How do you cover a greasy patch of protein when it is ringed with charge? This site on the 50S ribosomal protein L7ae, from a Clostridiales bacterium, is mostly helical, with aromatic rings and small alanines lying among lysines and glutamates. A binder has to bury the nonpolar parts without stranding the polar ones.

The target: MSRNEKIAAYLGFSVKSRKIVYGYESVIATGKRLYLVLCDNELAENSFKKVMRYAEIKQIPVRKMASLSDYFGGKAIKCVGLAEENLASAVVKELNKQSEVGTDE

The starting design, a 93-residue helical minibinder: SREEFAEAFKRFLRRLIRVGARRIAKKQEEGKISEEEVRRFRRLIARIEAAFEEDAKAMIPGGFKALARLLDFFAEIGLFLMADLKRIARDRQ

The two are predicted to dock like this:
Amino acid sequence: MSRNEKIAAYLGFSVKSRKIVYGYESVIATGKRLYLVLCDNELAENSFKKVMRYAEIKQIPVRKMASLSDYFGGKAIKCVGLAEENLASAVVKELNKQSEVGTDE
Amino acid sequence: SREEFAEAFKRFLRRLIRVGARRIAKKQEEGKISEEEVRRFRRLIARIEAAFEEDAKAMIPGGFKALARLLDFFAEIGLFLMADLKRIARDRQ
Repeated sequence: MSRNEKIAAYLGFSVKSRKIVYGYESVIATGKRLYLVLCDNELAENSFKKVMRYAEIKQIPVRKMASLSDYFGGKAIKCVGLAEENLASAVVKELNKQSEVGTDE
Repeated sequence: SREEFAEAFKRFLRRLIRVGARRIAKKQEEGKISEEEVRRFRRLIARIEAAFEEDAKAMIPGGFKALARLLDFFAEIGLFLMADLKRIARDRQ
């Protein structure tokens, strides 16, 4: 629960601060430095492969997540890039917690 | 610039604090929140406001840490702000 709200806060602020790039085509074409790429689980496979190739070349982490568009007011957004280091780090930290069993106190 | 990002972050946190404060005031009127929980909220606000006085380089990482603590506190006392957070994202396009 708190993790999803943290992600919502970070993505919401990414929008407000204009530190976000929308859509896989814009992500691949951007001149901005990206620190994280988020892809919806439902992103088309061909689009995802293009994003993965781009991210591999640029050494940018990529994370898949469910229902990405829900964080953007219902817009059909299936890929975003985060252009600020602290925002990206905060989101990754929350996404990684699903795999950190036993570190919770 | 970093300074512009920091100012936008302060505005974001202030809005989140206002939303939380209104929800906590309702809980207080309904007897659904303890005096200790209200004191903890005030302490979190004080930490956030102290962070606002730092240079942008220090304020931004510290502010994200404070934001995480604030959201953890809201979840602990049963405040569910997902709709508010999504609305904030929608309204700022």

Every structure and every change in binding here comes from computation, not experiment. A script chooses the edits and makes each variant from the best design so far, the parent.

## Leu67 and Leu85

The binder's Leu67 rests on the target's Tyr10, and its Leu85 on the target's Glu5, Ala8 and Ala9. If we make L67P and L85A, do we lose affinity? Yes, predicted affinity falls sharply, and no reliable complex emerges. Proline probably disrupts helix 3, while alanine leaves less to bury, so either could be responsible.

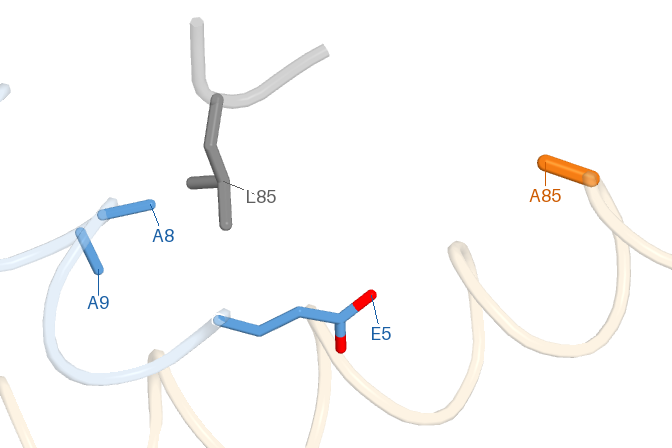
L85A overlaid on the parent's pose near target Glu5, Ala8 and Ala9, with the old side chain gray, the new one orange and target residues blue. Here and below, any dashes link polar atoms that lie close in one sampled model; some don't hold up in repeat predictions, and the text doesn't count them.

## Phe5 and Arg92

Binder Phe5 lies against target Phe13, Ser17, Lys19, Glu84 and Leu87, while binder Arg92 only grazes target Lys16. Is F5M with R92Y a gain-of-affinity pair? No, it greatly reduces predicted affinity. The tyrosine settles against Lys16, but the methionine misses Ser17 and Leu87. A flexible chain may fill this spot less well than a ring.

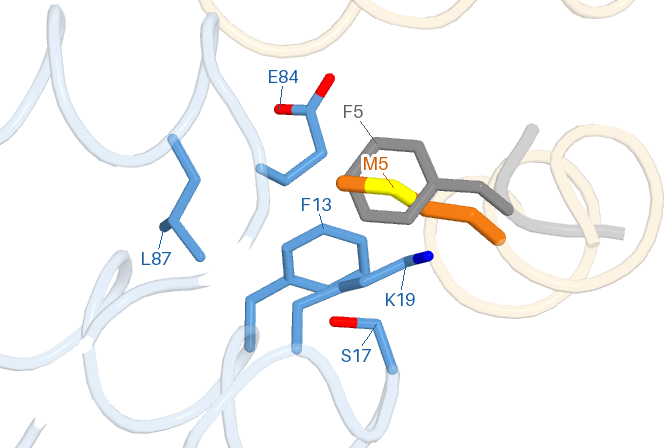
F5M beside target Phe13, Ser17, Lys19, Glu84 and Leu87.

## Ala8 and Ile60

Binder Ala8 touches target Phe13, and binder Ile60 touches target Asn86. Do A8M and I60V make a weaker binder? Not weaker, just about equivalent in the model, so the parent stays. Both contacts survive and the methionine also reaches target Ser17, suggesting some latitude in size at both positions.

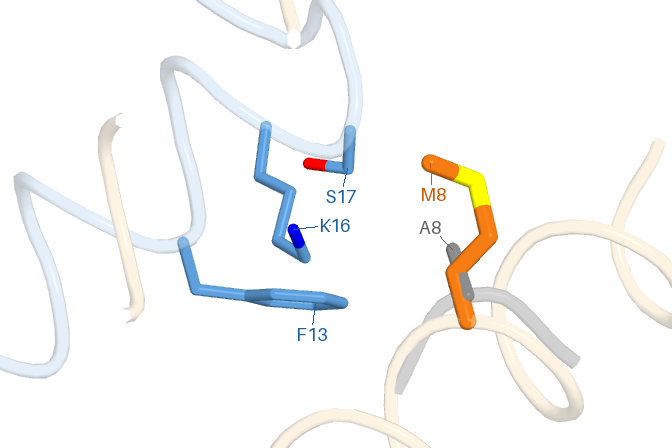
A8M beside target Phe13, Lys16 and Ser17.

## Phe12, Ile88 and Gln93

Binder Phe12 covers target Ala9 and Phe13, binder Ile88 meets target Lys16, and the binder's Gln93 has no steady partner. How do F12V, I88L and Q93Y affect binding? Negatively, by prediction. The valine trades Ala9 for Lys16, the leucine only brushes the target, and the tyrosine finds nothing. Packing around Phe13 reshuffles and binder Phe5 loses hold of it, perhaps because a neighboring ring is gone.

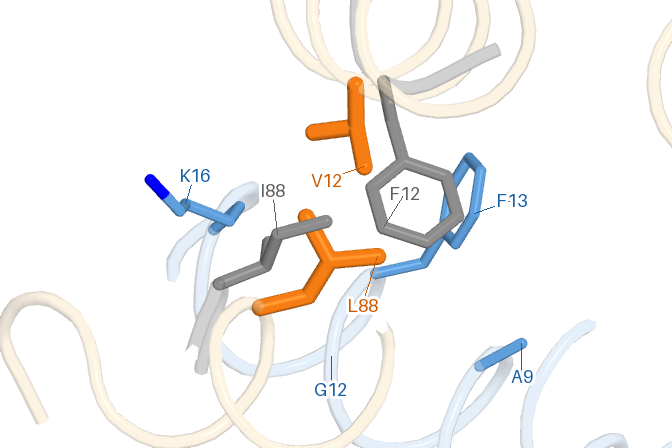
F12V and I88L near target Ala9, Gly12, Phe13 and Lys16.

## Leu71, Phe80 and Ala89

Binder Leu71 leans on target Lys6. The binder's Phe80 skims target Glu5, and its Ala89 skims target Gly12, Val15 and Tyr71. Is the L71R, F80M, A89V variant better, worse or a tie? Predicted to be far worse, with no trustworthy docking. Arginine beside a lysine suggests repulsion, though the other edits may contribute.

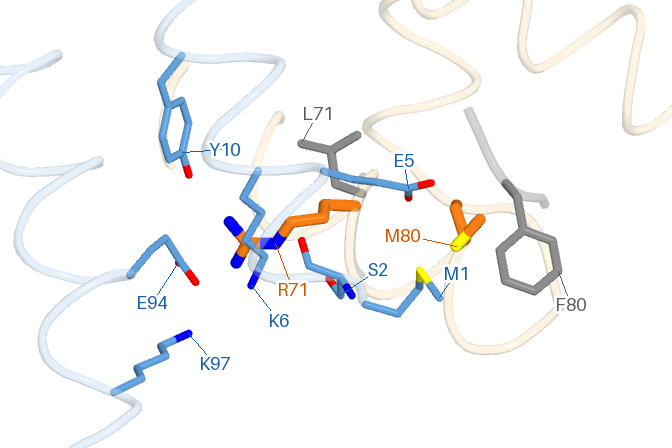
L71R and F80M overlaid on the parent's pose near target Glu5, Lys6 and Tyr10.

## Asp72, Leu79 and Arg90

Binder Asp72 hydrogen-bonds to target Ser2 and forms a salt bridge with target Lys6. The binder's Leu79 grazes target Glu5, and its Arg90 touches target Gly73. Do D72E, L79A and R90Q give a stronger binder or a weaker one? A much weaker one, by prediction, with no dependable pose. Glutamate keeps the charge but is one carbon longer, which might spoil both polar contacts. The three edits cannot be separated.

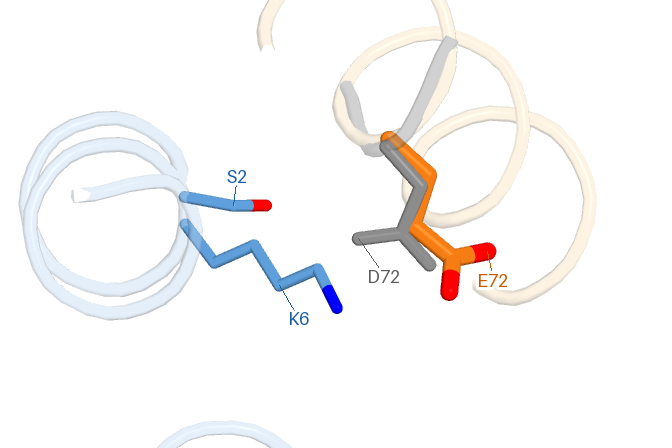
D72E overlaid on the parent's pose near target Ser2 and Lys6.

## Ala8, Phe9 and Arg90

The binder's Ala8 and Phe9 both touch target Phe13, and its Arg90 sits against target Gly73. If we make A8D, F9L and R90L, do we lose affinity? No, we are predicted to gain it, and this variant becomes the parent. Binder Asp8 and Leu9 both keep Phe13, Asp8 adds target Ser17, and binder Leu90 moves onto target Phe72. Swapping positive charge for negative may suit a lysine-rich surface, and leucine is a natural partner for a ring, but no single edit can claim the gain.

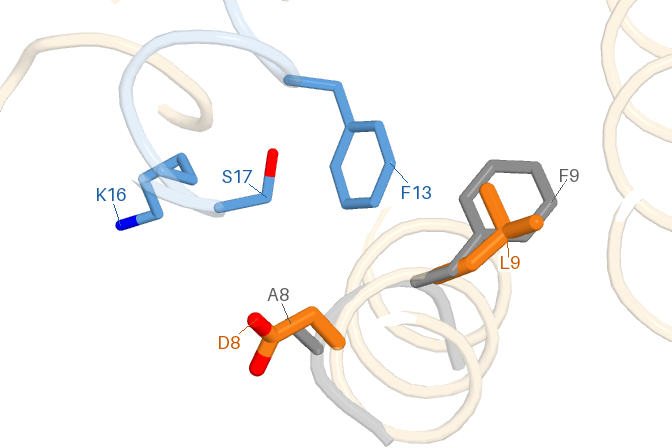
A8D and F9L beside target Phe13, Lys16 and Ser17.

## Phe5, Ile60 and Ala68

Binder Phe5 now touches target Phe13, Ser17, Lys19 and Glu84. The binder's Ile60 meets target Asn86, and its Ala68 brushes target Lys6 and Tyr10. Is F5Y with I60Y and A68D a gain-of-affinity combination? No, computed affinity drops steeply. Yet each new side chain makes hydrogen bonds: both tyrosines to Glu84, Tyr60 also to Asn86, and Asp68 to Tyr10. These may not repay the cost of stripping water from polar groups, and binder Phe64 also loses target Phe13.

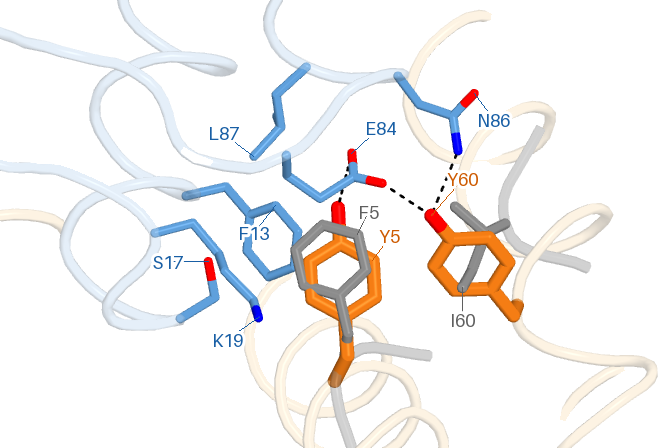
F5Y and I60Y near target Phe13, Lys19, Glu84 and Asn86.

## Ile48 and Ala68

Binder Ile48, in helix 2, has no steady target contact, and binder Ala68 just reaches target Lys6 and Tyr10. Do I48V and A68E weaken binding? No, it is predicted to be about equivalent, and neither edit is kept. The glutamate forms salt bridges with target Lys93 and Lys97 but sits near target Glu94, so attraction and repulsion may cancel.

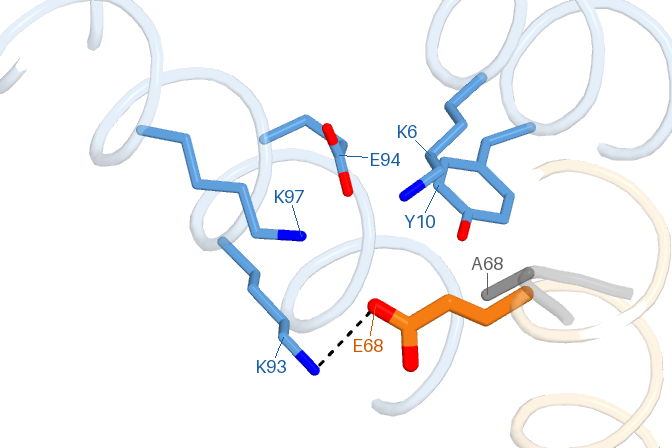
A68E near target Lys6, Tyr10, Lys93, Glu94 and Lys97.

## Val38, Arg87 and Gln93

None of these three binder residues holds a lasting contact with the target. What impact do V38L, R87A and Q93N have on binding? Negligible, the prediction says, and the parent stands. The asparagine brushes target Lys16 and the other two touch nothing on the target, which probably explains why so little changes.

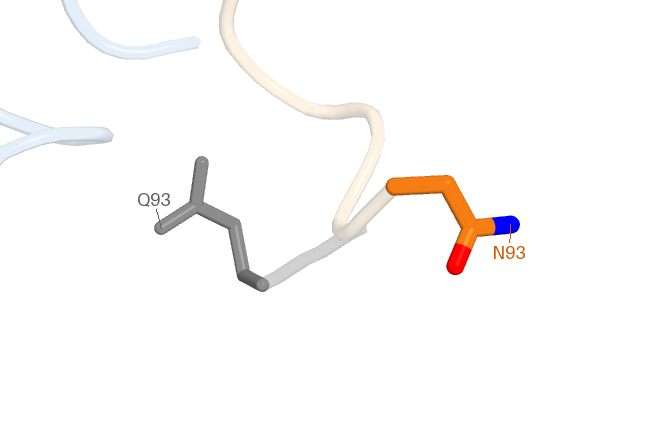
Q93N, with the parent overlaid on the new pose and no target residue close enough to draw.

## Leu9, Phe64 and Leu67

Binder Leu9 touches target Phe13. The binder's Phe64 spans target Tyr10, Phe13, Asn86 and Leu87, and its Leu67 also meets Tyr10. Where does the L9F, F64I, L67V variant land: better, worse or tied? Worse, as modelled. Positions 9 and 67 keep their partners, but the isoleucine no longer reaches Phe13. Smaller side chains plausibly underfill this aromatic patch, though L9F also undoes part of the earlier gain's set of edits.

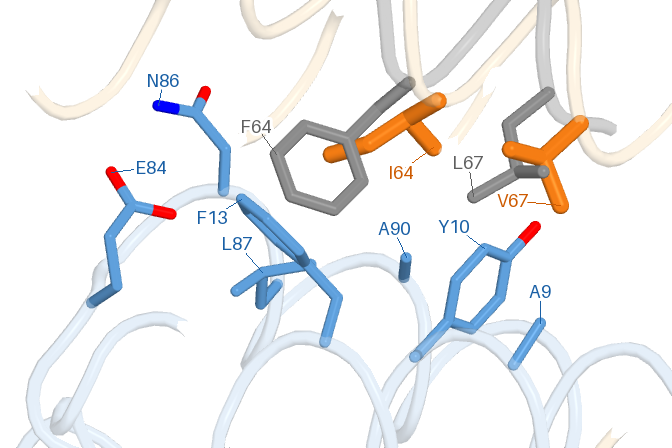
F64I and L67V near target Tyr10, Phe13, Asn86 and Leu87.

## Asp72 and Phe80

Binder Asp72 pairs with target Ser2 and Lys6, and binder Phe80 lightly touches target Glu5. Is the D72I, F80W variant stronger or weaker than the parent? Far weaker by prediction, and it cannot be placed with confidence. Isoleucine can make neither the hydrogen bond nor the salt bridge, a likely cause, although the bulkier tryptophan could matter too.

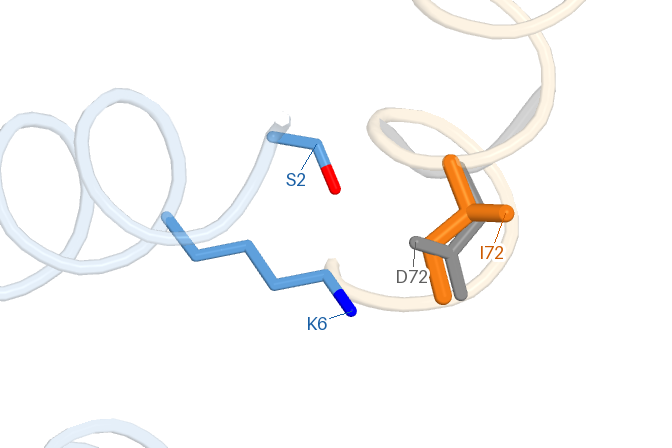
D72I overlaid on the parent's pose near target Ser2 and Lys6.

## Phe5 and Ala68

Binder Phe5 nestles among target Phe13, Ser17, Lys19 and Glu84, while binder Ala68 skims target Lys6 and Tyr10. If we make F5Y and A68W, do we lose affinity? Yes, a great deal is predicted to go. The tyrosine again hydrogen-bonds to Glu84, and the tryptophan lies against target Lys6 and Lys93 and bonds to target Glu94. The contacts don't explain the loss, but F5Y has now appeared in two large drops, hinting that its hydroxyl is unwelcome.

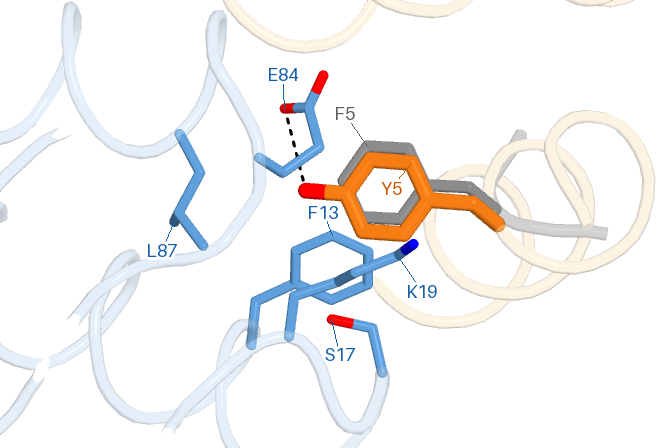
F5Y beside target Phe13, Ser17, Lys19, Glu84 and Leu87.

## Asp8 and Phe64

Binder Asp8 touches target Phe13 and Ser17, and binder Phe64 covers target Tyr10, Phe13, Asn86 and Leu87. Is D8E with F64E a gain-of-affinity pair? No, it cuts predicted affinity heavily. Binder Glu8 keeps its partners and adds target Lys16. Binder Glu64 hydrogen-bonds to Asn86 but abandons the other three and approaches target Glu84. Lost nonpolar packing and a nearby like charge make F64E the likelier cause.

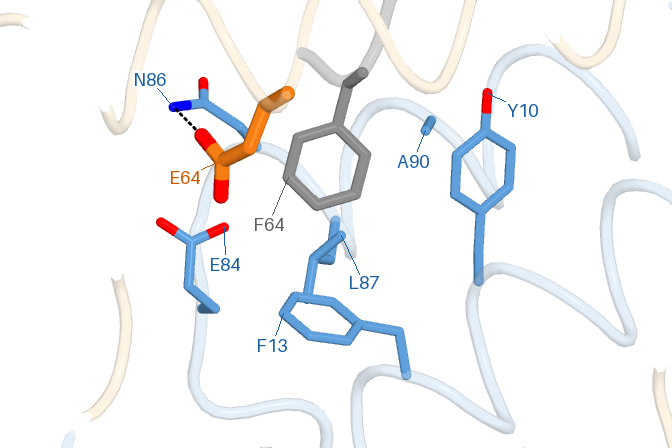
F64E near target Tyr10, Phe13, Glu84, Asn86 and Leu87.

## Met82 and Lys86

Binder Met82 lies over target Asn4, Glu5 and Ala8, with a backbone hydrogen bond to Glu5. Binder Lys86 just grazes target Asp70. Do M82A and K86N make a weaker binder? Not weaker but stronger, in the prediction, and this is the new parent.

The alanine keeps only its packing against Glu5, while the new asparagine tucks against target Ala8 and Tyr71 and hydrogen-bonds to the backbone of both. Binder Ala89 gains target Ala9 and Phe13, though binder Phe64 slips off target Tyr10. Shorter side chains may let helix 4 sit closer, where an amide can satisfy backbone groups. The credit belongs to the pair.

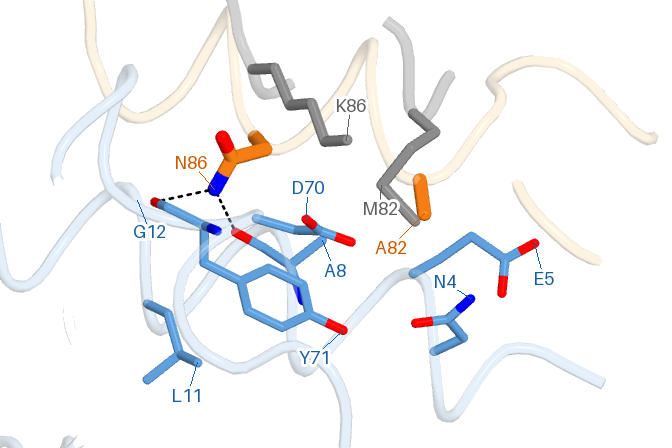
M82A and K86N near target Glu5, Ala8, Asp70 and Tyr71.

## Arg2 and Ala83

Neither the binder's Arg2 nor its Ala83 steadily touches the target. How do R2E and A83R affect binding? Very negatively, according to the model. The new residues make no steady contacts either, so the cause is unclear. An indirect shift is possible, since binder Asp72 loses its hydrogen bond to target Ser2 and binder Asp8 leaves target Ser17.

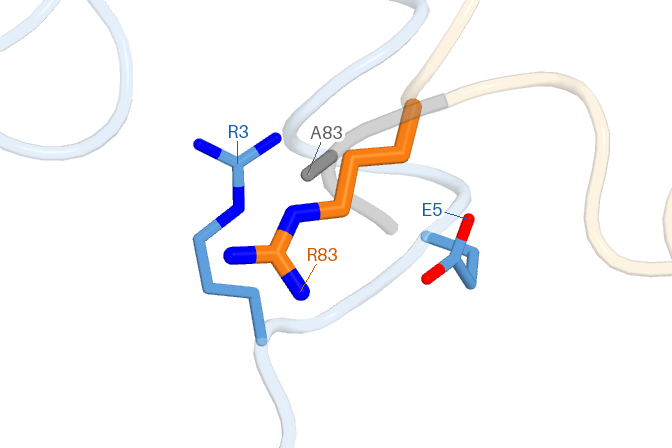
A83R near target Arg3 and Glu5.

## Val19, Ala75 and Gln93

Binder Ala75 sits against target Ser2, while the binder's Val19 and Gln93 have no steady partners there. Is the V19H, A75V, Q93N variant better, worse or a tie? Far worse, by computation. The new valine meets target Met1 and Lys6 instead, and binder Asp72 again loses its bond to Ser2. Q93N was tolerated earlier, so crowding at position 75 or histidine disturbing helix 1 seems more likely.

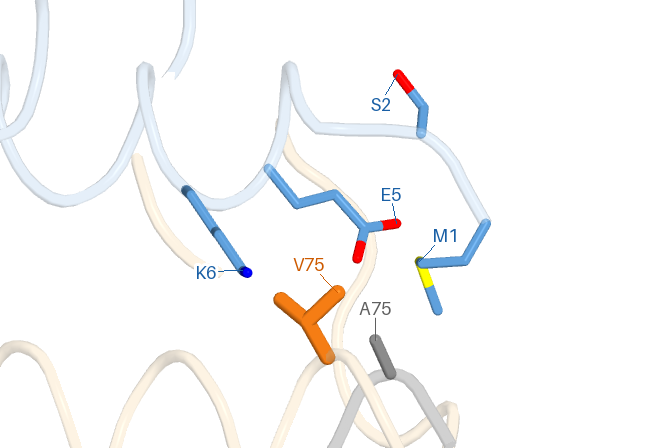
A75V near target Met1, Ser2, Glu5 and Lys6.

## Ala68, Leu81 and Asp91

The binder's Ala68 brushes target Lys6 and Tyr10, its Leu81 brushes target Glu5, and its Asp91 forms a salt bridge with target Lys16. Do A68E, L81T and D91S give a stronger or a weaker binder? Neither: it is predicted to bind about equivalently, and the parent stays. The glutamate pairs with target Lys93 near Glu94, the threonine still skims Glu5, and the serine swaps the salt bridge for a backbone hydrogen bond to Lys16. These exposed interactions may simply trade evenly.

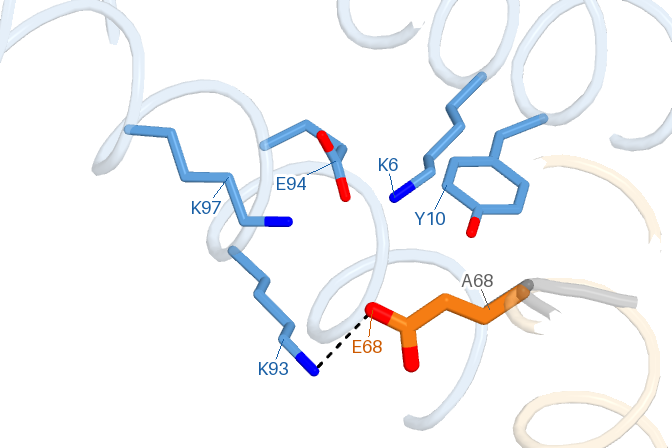
A68E near target Lys6, Tyr10, Lys93, Glu94 and Lys97.

## Glu29, Glu53 and Ala68

The binder's Glu29 and Glu53 lie off the interface, and its Ala68 grazes target Lys6 and Tyr10. If we make E29A, E53K and A68E, do we lose affinity? No, predicted affinity holds about level, and the parent is retained. Only the new glutamate engages the target, once more bridging to Lys93 beside Glu94, and once more with no apparent net benefit.

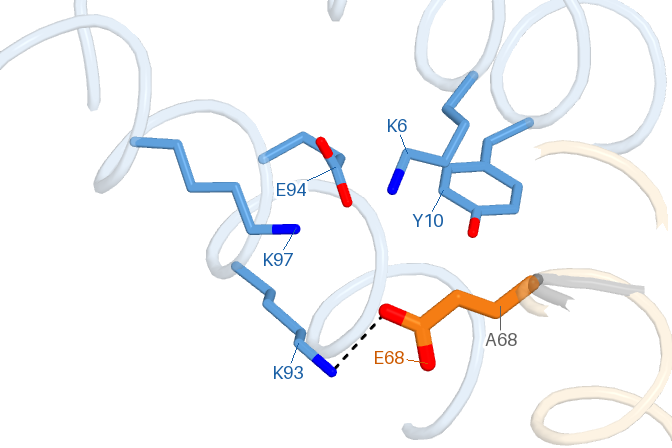
A68E beside target Lys93, Glu94 and Lys97.

## What this target wants

The best design carries A8D, F9L, M82A, K86N and R90L. It is predicted to bind far better than the start, through a confidently modelled interface.

Its sequence: SREEFAEDLKRFLRRLIRVGARRIAKKQEEGKISEEEVRRFRRLIARIEAAFEEDAKAMIPGGFKALARLLDFFAEIGLFLAADLNRIALDRQ

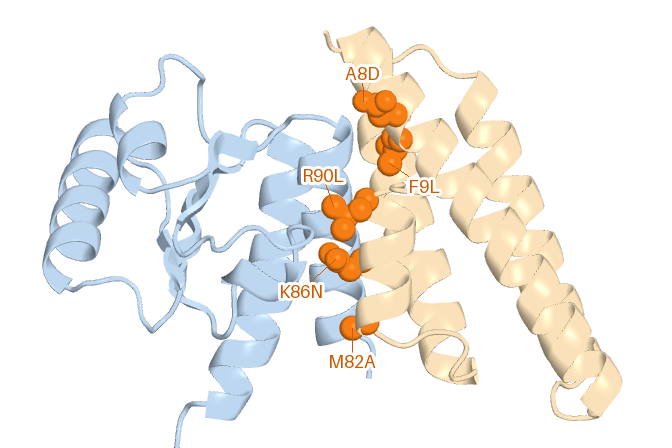
The final complex, with the target pale blue, the binder pale orange and side chains that differ from the start as orange spheres.

The predictions favor nonpolar cover for the target's Phe13 and Tyr10. On the binder, that means phenylalanine at 5, 12 and 64 and leucine at 9, 67 and 71. Every variant that replaces one of those three rings is predicted to bind worse, although always in company with other edits.

Around that core, they favor short polar side chains in specific places. Binder Asp72 holds target Ser2 and Lys6, binder Asn86 bonds to the backbone of target Ala8 and Tyr71, and binder Asp8 lies by target Ser17. Alanines at binder positions 75, 82 and 89 appear to allow a close approach, while binder Leu85 rests on target Glu5 and binder Leu90 ends up on target Gly12 and Val15.

The predictions argue against proline in helix 3, charge at binder positions 64 and 71, tyrosine at 5, and replacing Asp72. Extra hydrogen bonds and salt bridges at the rim bring no predicted gain in themselves, and even edits that touch nothing on the target can be costly.